# Design review: a nanobody against TonB

## The starting design and how it sat

The target was the energy transducer TonB from a Deltaproteobacteria bacterium, possibly a single domain of it, and the binder was a 116-residue nanobody. All structures and binding outcomes here were computed, not measured.

Target sequence: MARKLGLEGKVVVSFLLTKQGEVKEIRIEESSSHKLLDENAVDTIKKCSSLFPVPPTDVKVRLPISYRLERAFKE

Starting design: EVQLVESGGGQVETGGSLRLSCQASGSTSSILSMAWFRQRPGKEREFVATIIIVLNLPTYGSSVKGRFTISRDNAKSTVYLQMNSLKPEDTAVYYCYAKTRSGVSWGQGTQVTVSS

The predicted pose of the binder on its target:
């Protein structure tokens, strides 16, 4: 999504990873200054919720996401 | 099924560094995420860090932010935990964990001891 618009930035998101394997309390800790990148970061966490480990106790976690334009390697 | 083998533990002084490795074998294409947990003396096993394999997306527990880095070697089905600025409170058995499509696997653990 963000790569289609040529946007770059870094978002740091936090969330609660519960002992039931749920992702809750998603918050932007450091904004990219681009609403689309911030929204994509939150959406990514929601879509990946089942991939995170199931901790023995609820834990607050921190996730840095970098959005960068990839160079095409035509060589 | 997936088997996990940790290595790289040992004794180090406060302020030092260690790099843990976890090598996965077996049905490694089924792995969704790999993680490190630790069990400090007299405590329950606690989350340290995870990486979602398909996205190469690292996530950290708040107590280790900035000191530990999880990374992976795609070619070897191996994840690493770089531990810097170690404190006596980091003394624990560190366990590798893999979440797969069919369940979870744990390694046998590697001891890390941080002396004052």
């Amino acid at each position: 999504m963000a790569r289609k618009l040529g946007l770059e930035g870094k978002v740091v998101v936090s969330f609660l990873l519960t002992k039931q394997g749920e992702v809750k309390e998603i918050r932007i800790e450091e904004s990219s200054s681009h609403k689309l990148l911030d929204e994509n970061a939150v959406d990514t966490i929601k879509k990946c919720s089942s991939l995170f480990p199931v901790p023995p106790t609820d834990v607050k976690v921190r996730l840095p996401i970098s959005y960068r334009l990839e160079r095409a390697f035509k060589e | 099924e997936v088997q996990l083998v940790e290595s790289g533990g040992g004794q180090v002084e406060t302020g030092g560094s260690l790099r843990l490795s976890c090598q996965a074998s077996g049905s490694t294409s089924s792995i969704l995420s790999m993680a490190w947990f630790r069990q400090r003396p007299g405590k329950e096993r606690e989350f340290v860090a995870t990486i979602i394999i398909v996205l190469n997306l690292p996530t950290y527990g708040s107590s280790v932010k900035g000191r530990f880095t999880i990374s992976r070697d795609n070619a070897k089905s191996t994840v690493y935990l770089q531990m810097n600025s170690l404190k006596p409170e980091d003394t624990a058995v560190y366990y590798c964990y893999a979440k797969t499509r069919s369940g979870v696997s744990w390694g046998q653990g590697t001891q890390v001891t941080v002396s004052s």

Numbering runs sequentially along each chain, without an antibody scheme. Every edit is to the binder.

The nanobody lay across a target helix carrying C48 and L51, the loop that follows with F52 and P53, and a strand running from V59 to I65. Binder A35, F37, F47, T50 and Y97 gathered around target P53. Framework residues Y60 and S62 made backbone hydrogen bonds to target R62 and K60, respectively.

## The P53 loop and neighbouring strand

The first design carried T50→I, at a CDR2 threonine that packed against target P53. The predicted verdict on binding was unfavorable. The complex could not be placed with confidence, so no new contacts could be read. Isoleucine is larger and lacks the hydroxyl, and either difference may have mattered.

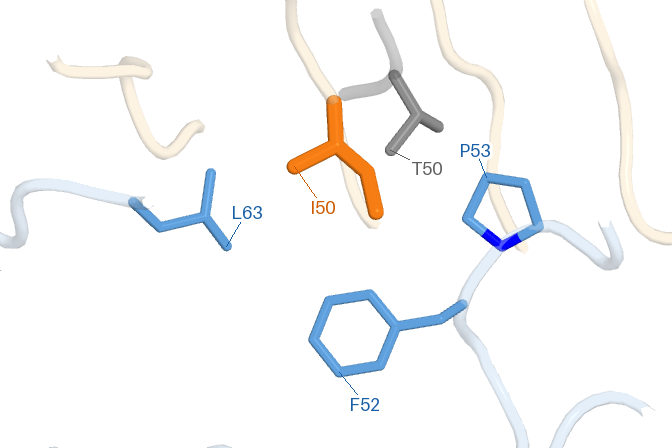
T50→I beside target F52, P53 and L63, with the old side chain gray, the new one orange and target residues blue. Dashes in these pictures mark polar contacts in a single prediction; the text goes by what most predictions agree on, which may be fewer bonds.

In S33→A + K99→R, both original residues hydrogen-bonded to the target backbone, S33 at L51 and K99 at S50 and F52. The modelled effect on binding was negative, and the pose was uncertain. Alanine cannot make serine's side-chain bond and arginine has a different geometry from lysine, so either could have been responsible.

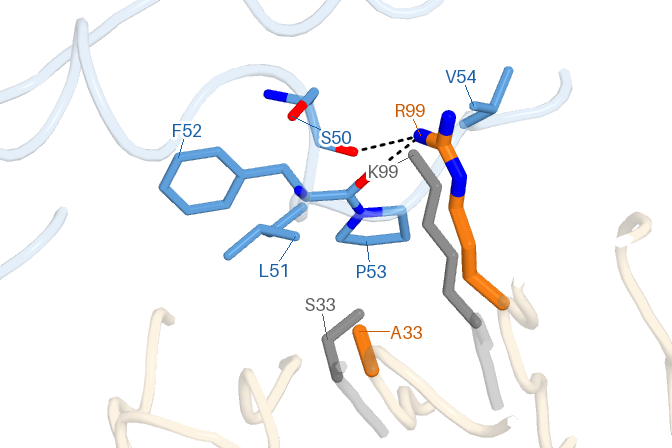
S33→A + K99→R near target S50, L51 and F52.

S33→T + T59→Q changed the same serine and a CDR2 threonine resting on target V61. The pair impaired predicted binding and left no reliable pose. Threonine kept the hydroxyl but added a methyl, while glutamine brought a long polar chain to a nonpolar contact. Their effects could not be separated.

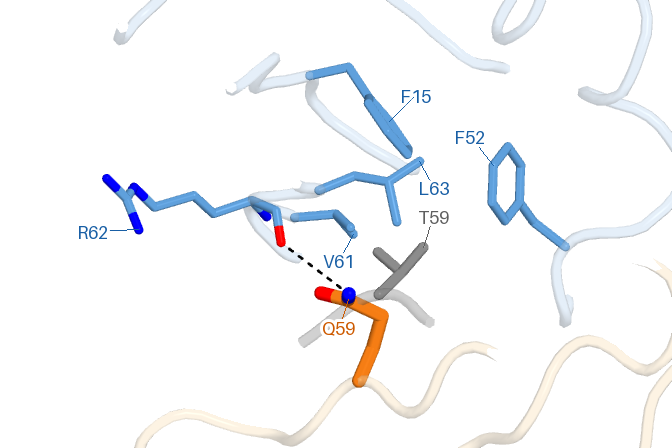
T59→Q near target F15, V61 and L63.

A35→L + T59→I enlarged two binder residues that touched target P53 and V61, respectively. With both in place, the binder was predicted to underperform the starting design. No dependable pose emerged, perhaps because one or both sites lacked room.

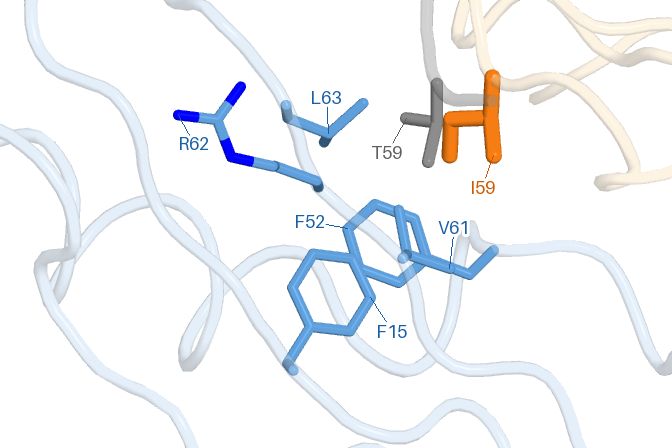
T59→I near target F52, V61 and L63.

P58→W + K99→I replaced a CDR2 proline that grazed target R62, L63 and P64, along with the hydrogen-bonding lysine. The computed verdict was unfavorable, with the binder's placement unresolved. Losing the lysine's amine or trading a rigid proline for a bulky ring could each explain it.

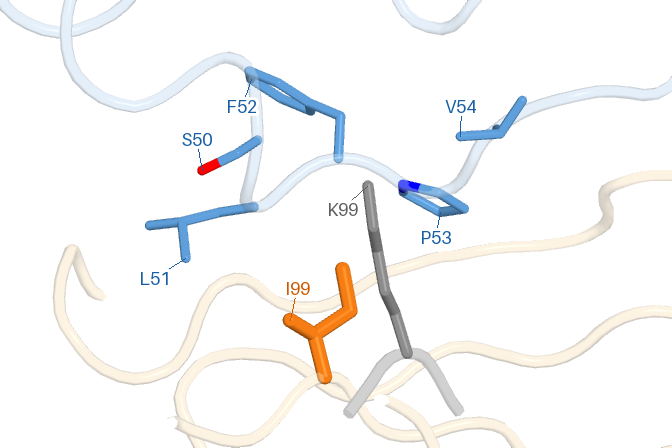
K99→I near target S50, L51 and F52.

L57→R altered a CDR2 leucine that lay against target L63. Its predicted effect on binding was adverse, and no convincing pose was found. A charged side chain was probably a poor partner for this hydrophobic part of the strand.

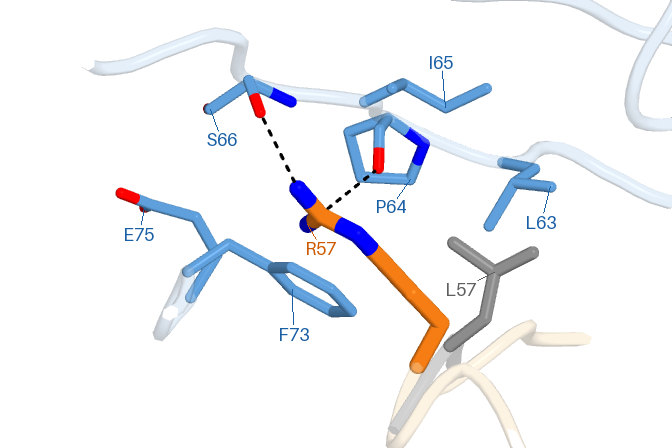
L57→R near target L63, P64 and I65.

A35→Y tested the CDR1 alanine against target P53 on its own. It greatly impaired modelled binding and gave no trustworthy pose. A tyrosine ring probably could not fit among the residues already surrounding that proline.

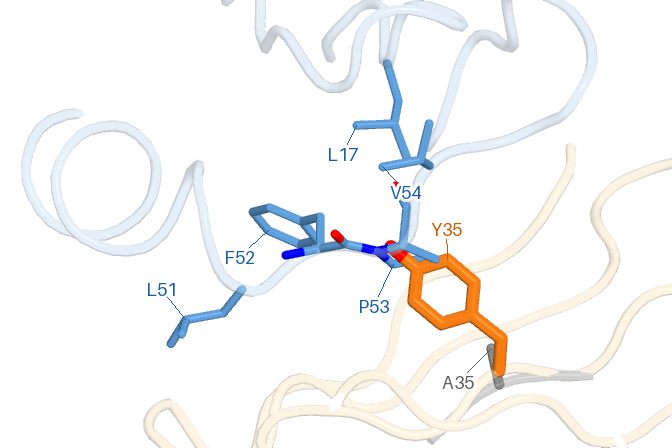
A35→Y laid onto the earlier design's pose, near target F52, P53 and V54.

T28→I + Y97→W combined a CDR1 position without steady target contact and a CDR3 tyrosine that packed on target P53 and hydrogen-bonded to the backbone of V54. This binder was predicted to outbind the starting design, and it became the best design so far.

W97 stayed on target P53 without the hydrogen bond, and I28 made no steady contact. Binder T50, I52 and T59 gained packing on target F52, C48 and F15, respectively. Binder F37 left target P55 and P56, and K99 lost its bond to target F52. A broader ring against the proline is a plausible explanation, although neither edit was tried alone.

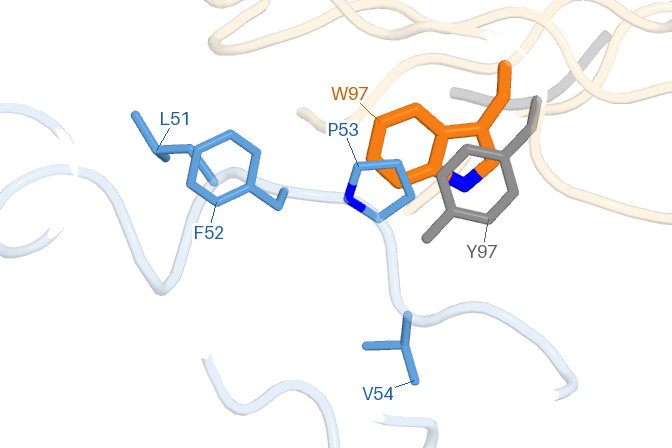
Y97→W near target F52, P53 and V54.

On this new background, A35→G removed a methyl group that only brushed target P53. The predicted verdict was strongly unfavorable, with no settled pose. So light a contact does not explain the loss, and glycine may instead have loosened the binder's own strand.

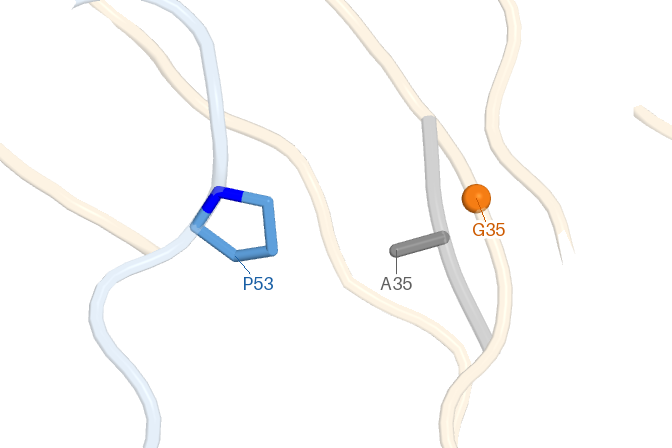
A35→G beside target P53.

## CDR2 between the helix and strand

T50→I + P58→L changed the threonine now packed on target F52 and P53, and the proline skimming target R62 to P64. The effect on computed binding was severely negative, and the pose was indeterminate. T50→I had already fared poorly alone, making it a suspect, though losing the proline may have contributed.

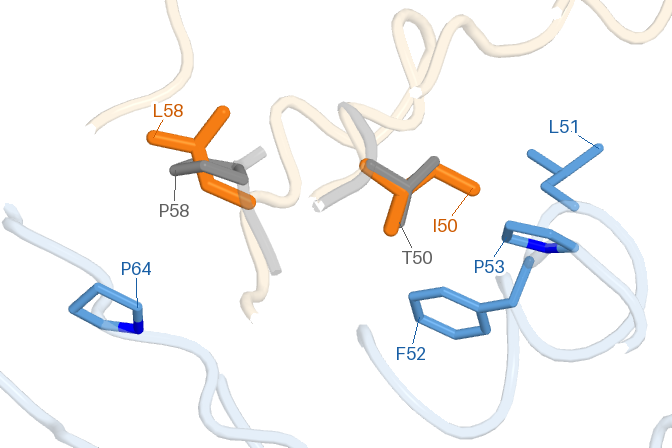
T50→I + P58→L laid onto the earlier design's pose, near target F52, P53 and P64.

I52→F + L55→E replaced an isoleucine packed on target C48, L51 and F52, and a leucine in faint contact with target T44 and C48. The pair sharply reduced predicted binding and yielded no reliable pose. The ring may have crowded the helix, or the glutamate's charge may have suited it poorly.

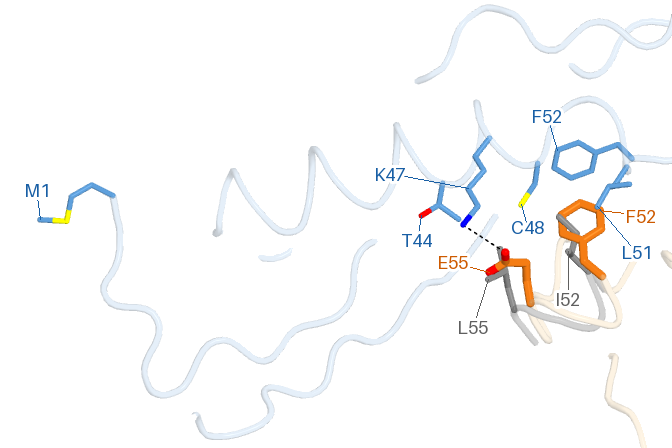
I52→F + L55→E near target T44, C48, L51 and F52.

L55→P changed only that lightly engaged leucine. With it in place, the binder was predicted to far outperform the best design so far, and the edit was carried forward. Binder P55 and L57 now packed on target C48, while I52 lost that contact. Proline restricts the backbone, so it may have held CDR2 in a shape suited to the helix.

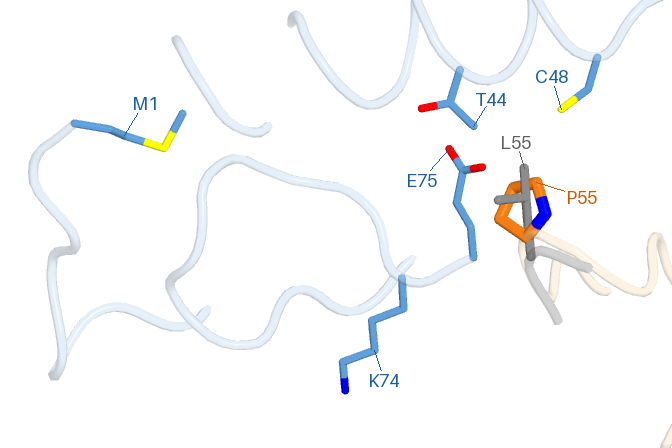
L55→P near target T44 and C48.

T59→G + R101→S removed a side chain packed on target F15, F52, V61 and L63, and shortened a CDR3 arginine with no steady target contact. The modelled verdict was favorable, and both edits were kept.

G59 only grazed target V61, R62 and L63, and S101 made no steady contact. Binder S33 gained packing on target L51, while binder P55 and L57 left target C48. These contacts do not readily explain the gain. Glycine may have let the strands settle together, but the removal of a positive charge could also have helped.

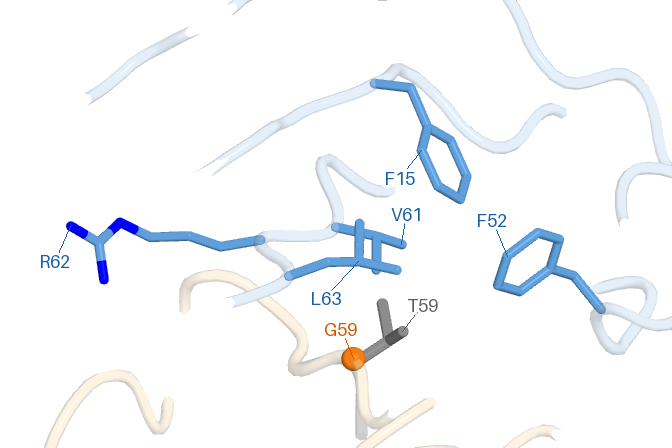
T59→G near target F15, F52, V61 and L63.

## The patch around L51 and F52

I52→L rearranged the branching of a side chain packed on target L51 and F52. It had essentially no effect on predicted binding and was not kept. Leucine retained both contacts and reached target C48, as did binder P55. The two similarly sized hydrophobic residues seemed interchangeable here.

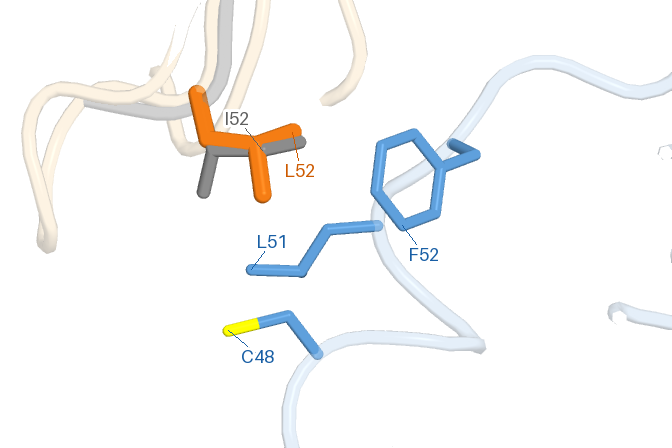
I52→L near target C48, L51 and F52.

T50→D + I52→L paired that edit with a change to the threonine on target F52 and P53. Computed binding fell steeply, and the binder had no well-defined placement. Because I52→L was neutral alone, the aspartate was the likely cause, probably by burying a charge against nonpolar rings.

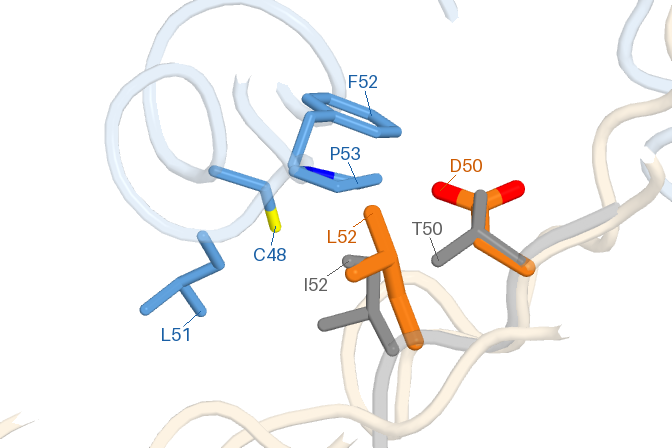
T50→D + I52→L laid onto the earlier design's pose, near target L51, F52 and P53.

I52→L + W97→L again changed the isoleucine, this time with the tryptophan on target P53. The binder was predicted to underperform the best design so far.

L52 touched target C48, L51 and F52, but L97 hardly reached P53. Binder A35 gained packing on target P53, and F37 on target P55 and P56, while S33 and K99 lost packing on target L51. With I52→L neutral alone, the result pointed to the missing aromatic ring.

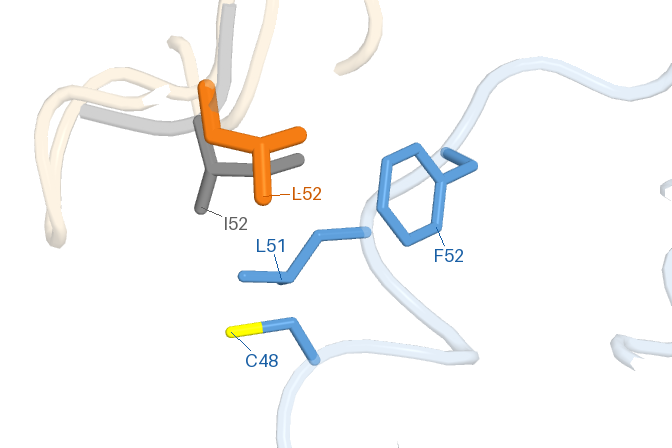
I52→L near target C48, L51 and F52.

I52→K + K99→V replaced two residues packed on target L51, the isoleucine also touching F52. The predicted verdict was strongly unfavorable, and no credible pose remained. A charge in the hydrophobic patch or the shorter reach of valine could each have been responsible.

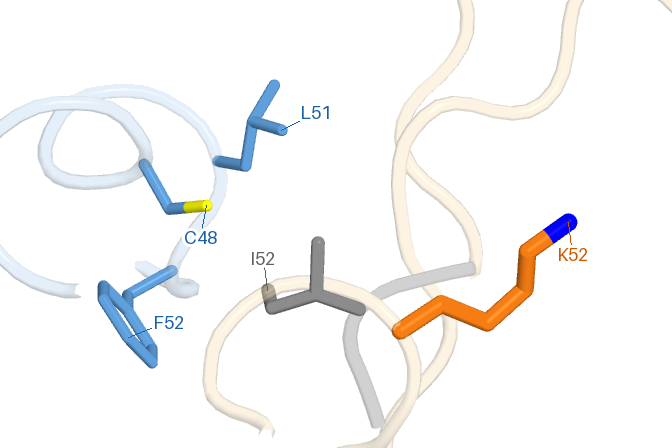
I52→K laid onto the earlier design's pose, near target C48, L51 and F52.

L32→Q + I52→L changed a CDR1 leucine on target L51 together with the neighbouring isoleucine contact. The modelled effect on binding was negligible, and neither edit was kept. Q32 still packed on target L51, and binder L52 and P55 reached target C48. Position 32 may be exposed enough to accommodate a polar tip.

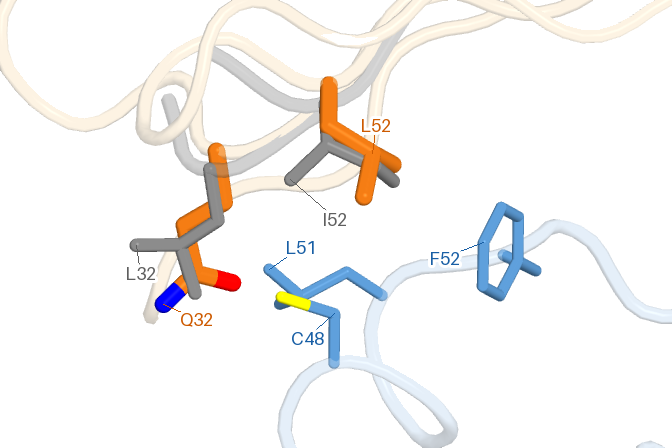
L32→Q + I52→L near target C48, L51 and F52.

## What this target wants from a binder

The best design overall carried T28→I + L55→P + T59→G + Y97→W + R101→S. It was predicted to bind far better than the start, with a confidently modelled interface.

Final design: EVQLVESGGGQVETGGSLRLSCQASGSISSILSMAWFRQRPGKEREFVATIIIVPNLPGYGSSVKGRFTISRDNAKSTVYLQMNSLKPEDTAVYYCWAKTSSGVSWGQGTQVTVSS

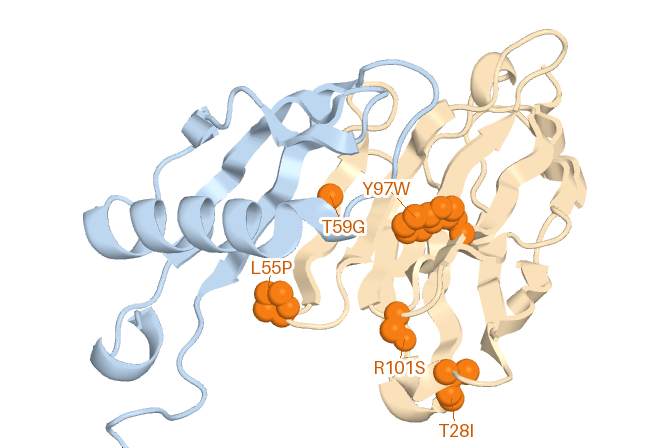
The whole final complex, with the target pale blue, the binder pale orange and side chains that differ from the start shown as orange spheres.

The predictions favored close, uncharged packing around target L51, F52 and P53. Target P53 was met by binder F37, F47, T50 and W97, with a large aromatic preferred at 97, threonine at 50 and alanine nearby at 35. Binder position 52 accepted isoleucine or leucine, and position 32 leucine or glutamine. S33 and K99 both contacted target L51 and are sensible to retain, although they were only changed in paired edits.

Against the helix, the predictions favored proline at binder position 55, the clearest single gain, which finally rested on target T44. Along the strand, they favored hydrophobic L57 against target L63 and I65, and glycine at 59 when paired with S101. The backbone bonds from binder Y60 and S62 were present in both the starting and final designs.

The computed results argued against enlarging or removing the side chain at binder position 35, and against charge at 50 or 57. More tentatively, they discouraged charge or a ring at 52, and replacing P58. Extra contacts alone were a poor guide, since I52→L added some without improving predicted binding.